The target is the molybdopterin-dependent catalytic subunit of the DMSO/TMAO reductase YedYZ from Spirosomataceae. The site is a patch of strands and an adjoining loop, with a helix to one side, and the binder is a 121-residue nanobody. All structures and binding effects described here are computed rather than measured.

Target sequence: MKNLLFICYFFFSIHSLYPQSRSESIAITGNVEIPLNLTIKDLQQMNVVSGTDFKVVNTSGEIRKEFKTYKGVLLNELLDKAKIVLQSPKEKGKIYFVATATDGYTAIFSYHEIFNNPAGDKVLVLFEENGKTIDKDGVFVLIAGTDKITGARHVKWLKSIEVKKL

Starting nanobody: QVQLVESGGGLVQAGGSLRLSCAASGFTFRILAVHWYRQAPGKEREWVAAINVDTGITHYADSVKGRFTISRDNAKNTVYLQMNSLKPEDTAVYYCNVLVQAGPDSYDNYWGQGTQVTVSS

Here is the predicted structure of the unmutated complex.
Amino acid sequence: MKNLLFICYFFFSIHSLYPQSRSESIAITGNVEIPLNLTIKDLQQMNVVSGTDFKVVNTSGEIRKEFKTYKGVLLNELLDKAKIVLQSPKEKGKIYFVATATDGYTAIFSYHEIFNNPAGDKVLVLFEENGKTIDKDGVFVLIAGTDKITGARHVKWLKSIEVKKL
Amino acid sequence: QVQLVESGGGLVQAGGSLRLSCAASGFTFRILAVHWYRQAPGKEREWVAAINVDTGITHYADSVKGRFTISRDNAKNTVYLQMNSLKPEDTAVYYCNVLVQAGPDSYDNYWGQGTQVTVSS
Repeated sequence: MKNLLFICYFFFSIHSLYPQSRSESIAITGNVEIPLNLTIKDLQQMNVVSGTDFKVVNTSGEIRKEFKTYKGVLLNELLDKAKIVLQSPKEKGKIYFVATATDGYTAIFSYHEIFNNPAGDKVLVLFEENGKTIDKDGVFVLIAGTDKITGARHVKWLKSIEVKKL
Repeated sequence: QVQLVESGGGLVQAGGSLRLSCAASGFTFRILAVHWYRQAPGKEREWVAAINVDTGITHYADSVKGRFTISRDNAKNTVYLQMNSLKPEDTAVYYCNVLVQAGPDSYDNYWGQGTQVTVSS
């Protein structure tokens, strides 16, 4: 009845044991020359894209959520900042991007979808919805604005985008 | 205890040189990249340079290309920013930022306290 040696696992001051300037951020990693981990402030200093009237549509065609306004940065700009590693132009067809949420939800985009298709002009990492920073859905949210079923690649609680190669 | 200590700042005349250091200690996670940023009074923080720790590849902001060089000494766990041909517009507090992988899909940044660089005309 004396197994109370667990007192050494006090996590009472986790904040005092963590890094001195930890902030909520999105990581761009993998097959890149410049791994990044960007805050809202970092995204606000990039080319901010504003939009209106985005609808989250499920497979039944039902509108699950609407944003009257939103702000974010294009996924292609984030990837350009990280500098995708390419040993030859032929590798473009083998490169894809994995967007991952904190709960493991994922969405995948090909290189050509993002850089060689009008659809890429509507793939955004959002940091603001309806004039406010995002709260219920995390800090960052990814949307793919040309999808018919926009809910399928609506990545809430977005934490990372990894550049991968087949 | 994780620590980042910048050093090497100071007052220098235009055209001079300084070498900044970012010494990392207490890291238990894999370091992916080291970045240098700077912030002048009343201005937004500006990215300056980065080194990919795994590959050694370096990148620079256009405003510093050809004048600044980022390098790493693996044995000392230290990253350097060699700043040559300094201009008054390089006057700022310089910060190092260390990006780590804390887990398979978990990443963290660590920031130093900064070191002042002042370039007089």

Numbering is sequential along each chain, with no antibody scheme. At the start, the nanobody's CDR1 and CDR2 meet the target loop from V32 to P35, while CDR3 lies across strands bearing target A27, T29, L36, N37, K159 and S160. Each mutant is made from, and compared with, the baseline, meaning the best design so far.

We begin with N109S, at a CDR3 asparagine that rests against target N37. This mutant should bind far more avidly than the starting design, and it becomes the baseline. The serine hydrogen-bonds to N37, probably because its shorter side chain puts a polar group at a better distance from the target amide.

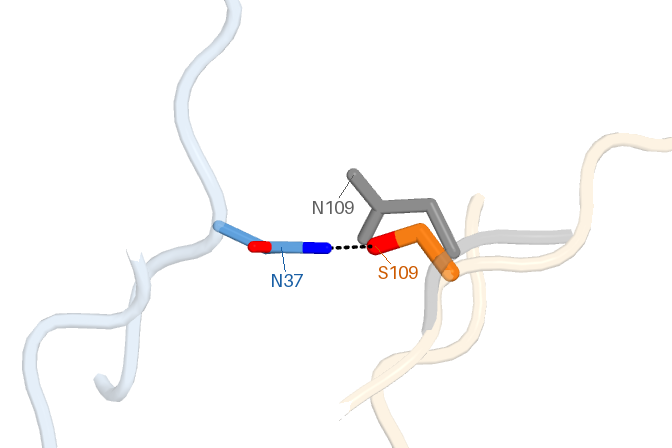
N109S beside target N37, with the old side chain in gray, the new one in orange and the target in blue. Only one of the repeated predictions is pictured each time, with dashes for its possible hydrogen bonds; the text follows the consensus of the predictions, so the two can differ.

A50I/Y107W enlarges a CDR2 alanine that grazes target I34 and a CDR3 tyrosine that lies on target A27, T29 and S160, hydrogen-bonding to T29. Predicted affinity is sharply down. The nanobody shifts, with I50 against target N37 and W107 over at target L36, L38, M46 and K81, and CDR2 loses hydrogen bonds to target V32 and E33. The added bulk seems not to fit the original pose, though either mutation could be responsible.

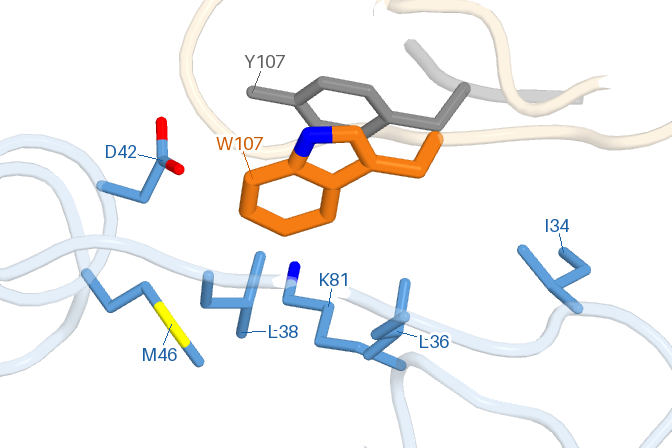
Y107W with target I34, L36, L38, D42, M46 and K81, the old binder laid onto the new pose.

L99V shortens a CDR3 leucine that contacts target P35, L36 and N37. The prediction is a steep decline from the baseline. Valine keeps L36 and N37 but loses P35, and the pose moves, suggesting that this position needs enough reach to cover the proline ring.

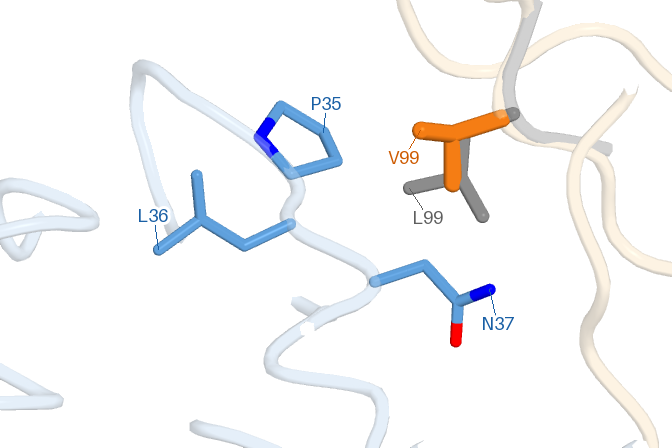
L99V with target P35, L36 and N37, the old binder laid onto the new pose.

I57L/Q101N alters a CDR2 isoleucine lying against target E33 and a CDR3 glutamine with no lasting target contact. It comes out as a much weaker predicted binder. Leucine still touches E33 and the asparagine finds no steady partner, so the contacts do not explain the loss.

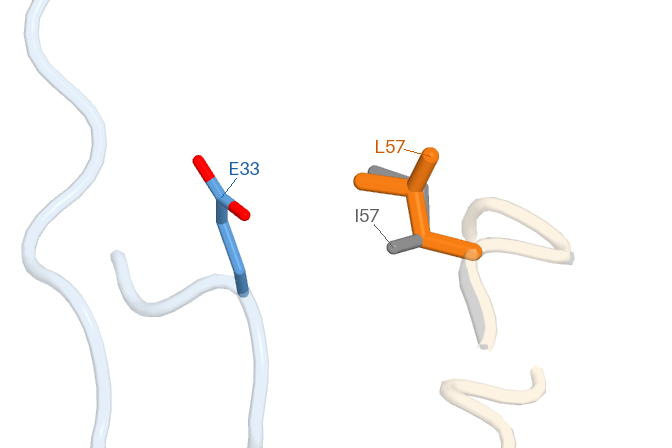
I57L with target E33, the old binder laid onto the new pose.

L99I/D108Q changes the leucine over target P35, L36 and N37, along with a CDR3 aspartate that in this baseline only brushes N37. Computed affinity decreases greatly. Binder Q108 leans on target R22 and hydrogen-bonds to it, but I99 loses P35. That echoes valine and hints that branching close to the backbone fits poorly here, although the mutations are not separated.

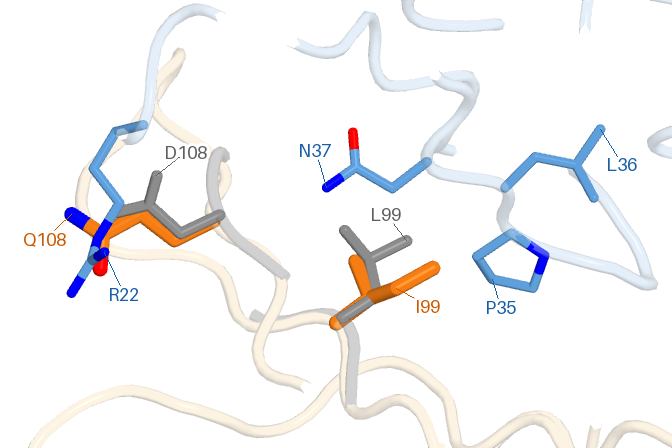
L99I/D108Q with target R22, P35, L36 and N37, the old binder laid onto the new pose.

I57F/L99F/D108A replaces the isoleucine on target E33, the leucine over target P35 to N37 and the aspartate near N37. This mutant should bind more tightly, and all three mutations join N109S in the baseline. In a shifted pose, binder F99 covers the leucine's patch and extends to target A27 and T29, while F57 and A108 keep their predecessors' contacts. A broad ring spanning neighbouring strands is a plausible source of the gain, but the credit belongs to the set.

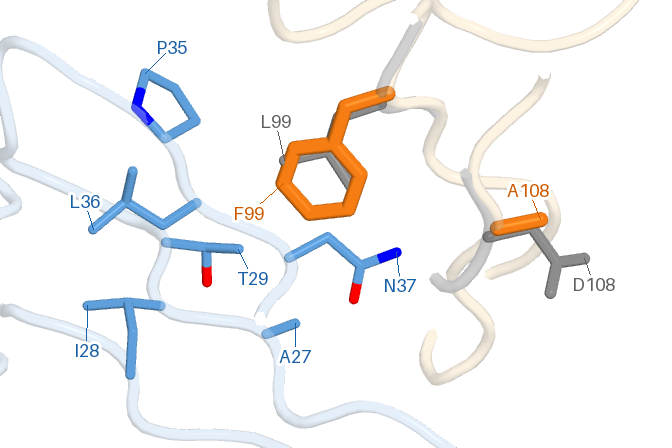
L99F and D108A with target A27, I28, T29, P35, L36 and N37.

A33V enlarges a CDR1 alanine that sits against target P35. Modelled affinity drops a long way. Valine still touches the proline, but the nanobody moves, parting its N52 from target P35 and its H59 from target K83. There is probably little room here beyond a methyl group.

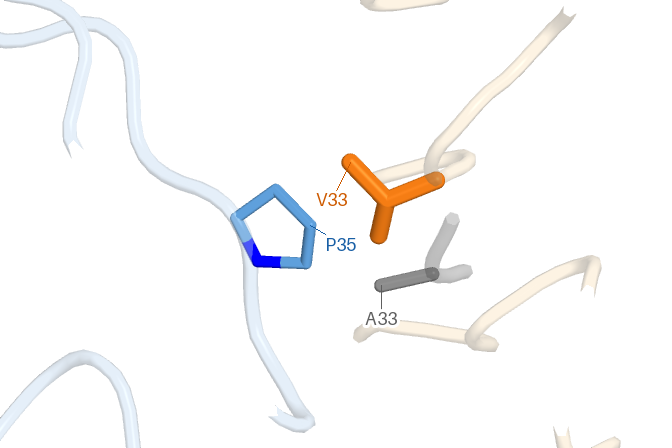
A33V beside target P35.

L32F/H35F/A108W puts aromatic rings in place of a CDR1 leucine touching target P35, a histidine hydrogen-bonded to that proline's backbone, and the alanine grazing target N37. Expected binding falls far below the baseline. No reliable pose emerges, so new contacts cannot be read. Phenylalanine cannot make the histidine's hydrogen bond, but crowding by any of the rings could also matter.

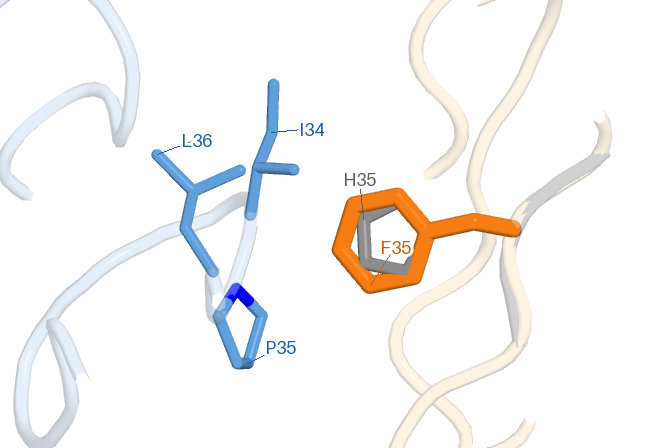
H35F with target I34, P35 and L36, the mutant laid onto the earlier design's pose.

L32F/D105Y/Y107I changes the same leucine on target P35, a CDR3 aspartate that touches target K159 and bonds to it through the main chain, and the tyrosine over target A27, T29 and S160. The result is a far weaker predicted binder, again without a trustworthy placement. Both this mutant and the previous one carry L32F, but disturbing CDR3 is an equally reasonable explanation.

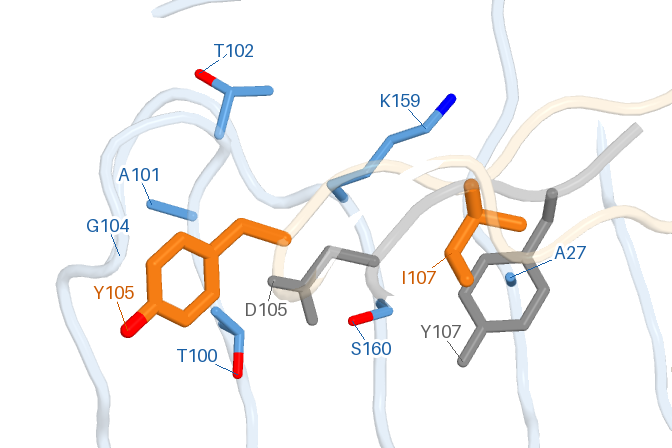
Y107I and D105Y with target A27, T100, A101, T102, G104, K159 and S160.

S109L exchanges the serine hydrogen-bonded to target N37 for a hydrocarbon side chain. Computed affinity decreases steeply. Leucine lies against N37 in a shifted pose, and this nonpolar contact is apparently a poor substitute for bonding to the amide.

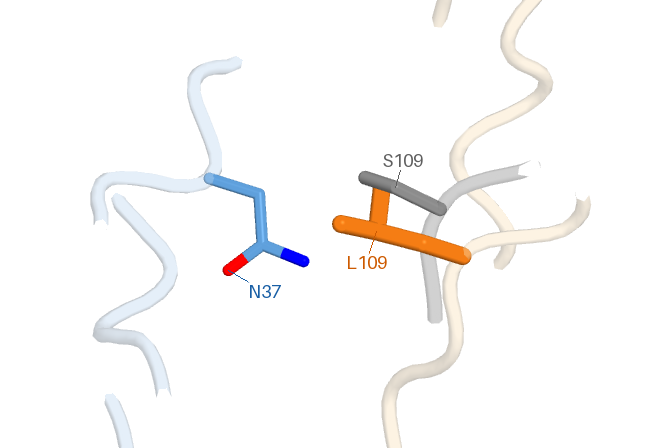
S109L beside target N37.

S109N returns that serine, the partner of target N37, to the original asparagine. The mutant should bind less avidly than the baseline. The hydrogen bond gives way to simple contact, and although the shifted pose brings a salt bridge between framework E44 and target K41, it does not appear to compensate. Serine is thus preferred in both backgrounds, probably for its geometry, since asparagine is polar too.

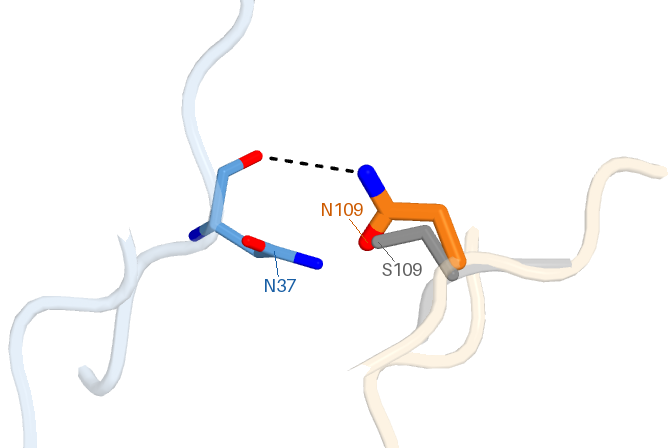
S109N with target N37, the old binder laid onto the new pose.

A33G/F99I/D105N alters the alanine on target P35, the phenylalanine spanning target A27, T29 and P35 to N37, and the aspartate on target K159. Predicted affinity is heavily down. Glycine hardly reaches P35, isoleucine gives up A27 and T29, and asparagine turns to target T100 and the A101 backbone. As the pose moves, binder L32, F57 and Y107 pick up target T29, V85 and K159 respectively, while binder N52 loses its bond to the target E33 backbone. Thinner packing at the centre may outweigh those gains, though no single mutation can be blamed.

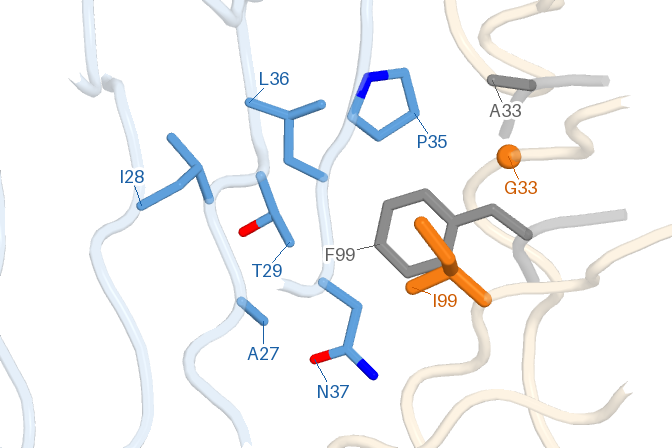
F99I and A33G with target A27, I28, T29, P35, L36 and N37.

Y107G removes the ring lying over target A27, T29 and S160. The models show a large decline in binding. Glycine only skims A27, the pose shifts, and the backbone hydrogen bond of binder D105 slips from target K159 to S160. The tyrosine likely both covers these strands and holds CDR3 in register, which a flexible glycine would do poorly.

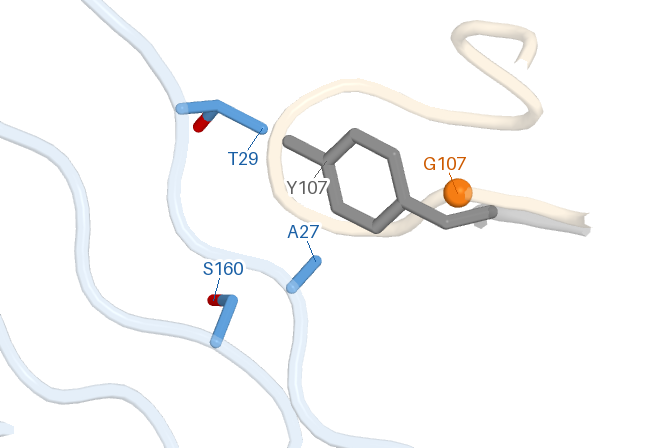
Y107G with target A27, T29 and S160.

F57Y/F99P/S109G changes the ring on target E33, the ring across target A27, T29 and P35 to N37, and the serine bonded to N37. This is predicted to be a much poorer binder, and it has no dependable pose. Losing the central ring, losing the serine hydroxyl or constraining CDR3 with proline could each contribute.

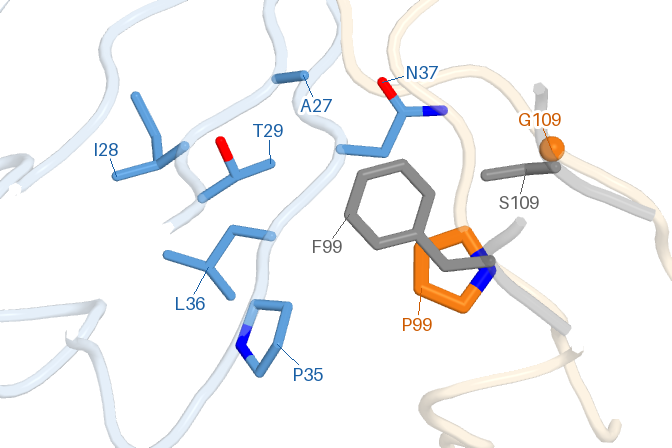
F99P and S109G with target A27, I28, T29, P35, L36 and N37, the mutant laid onto the earlier design's pose.

L32V/A50T shortens the leucine on target P35 and enlarges the alanine that just reaches target I34. Modelled affinity decreases. Valine keeps P35 and threonine settles against I34, but binder H59 loses its hydrogen bond to target E33. That bond also vanishes in the mutant carrying A50I, so a larger residue at binder position 50 may disturb CDR2, although neither case isolates it.

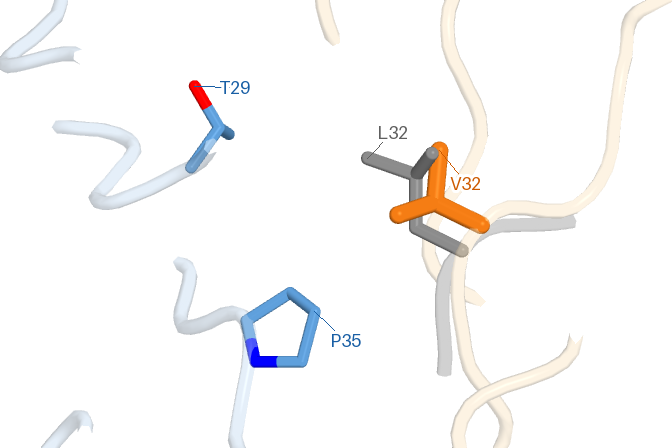
L32V with target T29 and P35.

F57R/S106E introduces charges at the phenylalanine against target E33 and at a CDR3 serine with no steady target partner. The mutant should bind more avidly, and both mutations enter the baseline. Binder R57 forms a salt bridge with E33, while binder N52 and H59 lose their packing against target P35 and K83 respectively. Pairing the carboxylate with a positive charge is the likeliest benefit, but binder E106, which makes no lasting contact, could help indirectly.

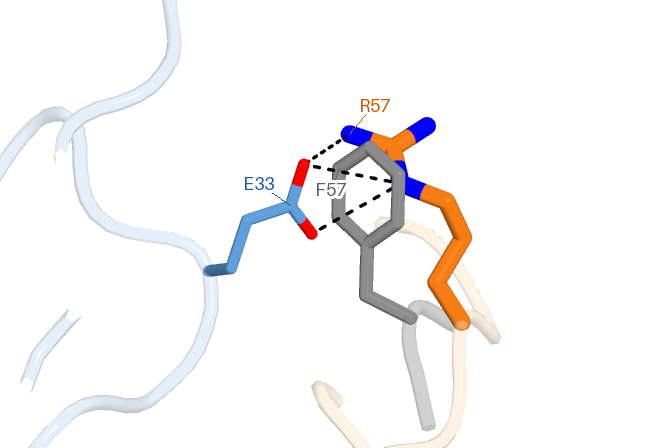
F57R beside target E33.

F99Q/D105S replaces the ring across target A27, T29 and P35 to N37, and an aspartate that now adds a salt bridge with target K159 and a hydrogen bond to target S160 to its earlier contacts. Expected affinity is far down. Glutamine touches P35 and L36 and bonds to their backbone but covers less surface, and serine keeps only the main-chain bond to K159. Binder Y107 and S109 also lose their hydrogen bonds to target T29 and N37. The new polar contacts seem unable to repay the combined loss of ring and charge.

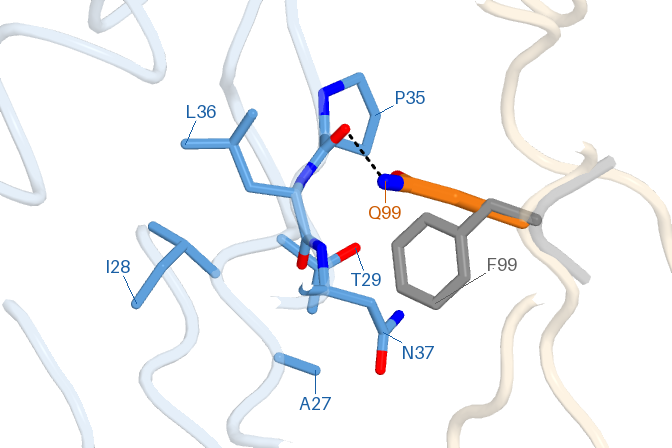
F99Q with target A27, I28, T29, P35, L36 and N37.

D105G/Y107G/S109Y changes the aspartate engaging target K159 and S160, the tyrosine on target A27, T29 and S160, and the serine bonded to target N37. The prediction is a severe decline, with no reliable pose. This agrees with the single mutants at binder positions 107 and 109, and the added glycines may also loosen CDR3.

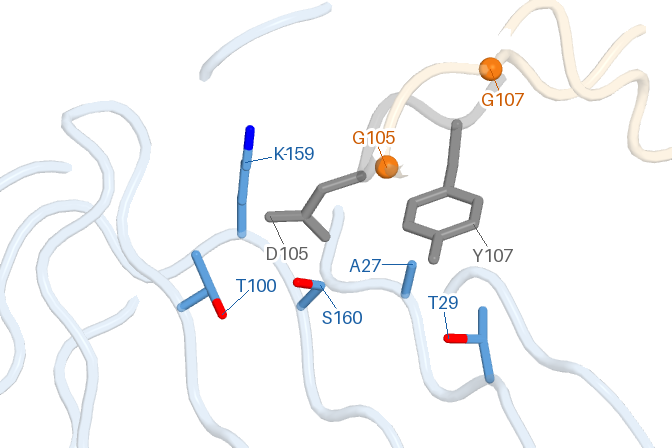
D105G and Y107G with target A27, T29, T100, K159 and S160, the mutant laid onto the earlier design's pose.

The best design overall is I57R/L99F/S106E/D108A/N109S relative to the starting nanobody. It is predicted to bind far better than the start, and its interface is modelled with confidence.

Final nanobody: QVQLVESGGGLVQAGGSLRLSCAASGFTFRILAVHWYRQAPGKEREWVAAINVDTGRTHYADSVKGRFTISRDNAKNTVYLQMNSLKPEDTAVYYCNVFVQAGPDEYASYWGQGTQVTVSS

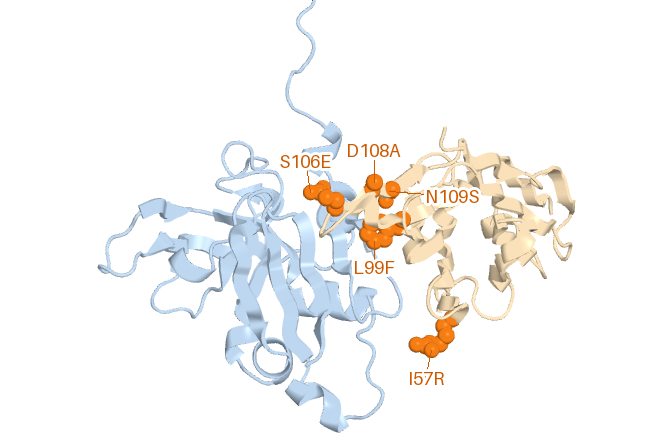
The whole final complex, with the target in pale blue, the binder in pale orange and the side chains that differ from the start as orange spheres.

The predictions favor a binder that lays aromatic rings over the target's strands and matches the polar groups around them. In CDR3, that means phenylalanine at 99 to span target A27, T29 and P35 to N37, tyrosine at 107 over target A27, T29 and S160, and a small serine at 109 to hydrogen-bond to N37. Arginine at binder 57 and aspartate at 105 complement target E33 and K159, though the evidence for both comes from combined mutations. Along the target loop, the favored binder keeps L32 and a small A33 against target P35, and retains the hydrogen bonds from its H35 and N52 to the target backbone and from its H59 to target E33.

On the binder, the models argue against short or beta-branched residues at 99, removing the ring at 107, and larger side chains at 33 or 109. Tryptophan at 107, glutamine at 99 and extra bulk at 32 or 50 also look unfavorable, although each appears only alongside other mutations. A new contact seldom improves predicted binding if it costs the packing around target P35 or the hydrogen bond to target N37.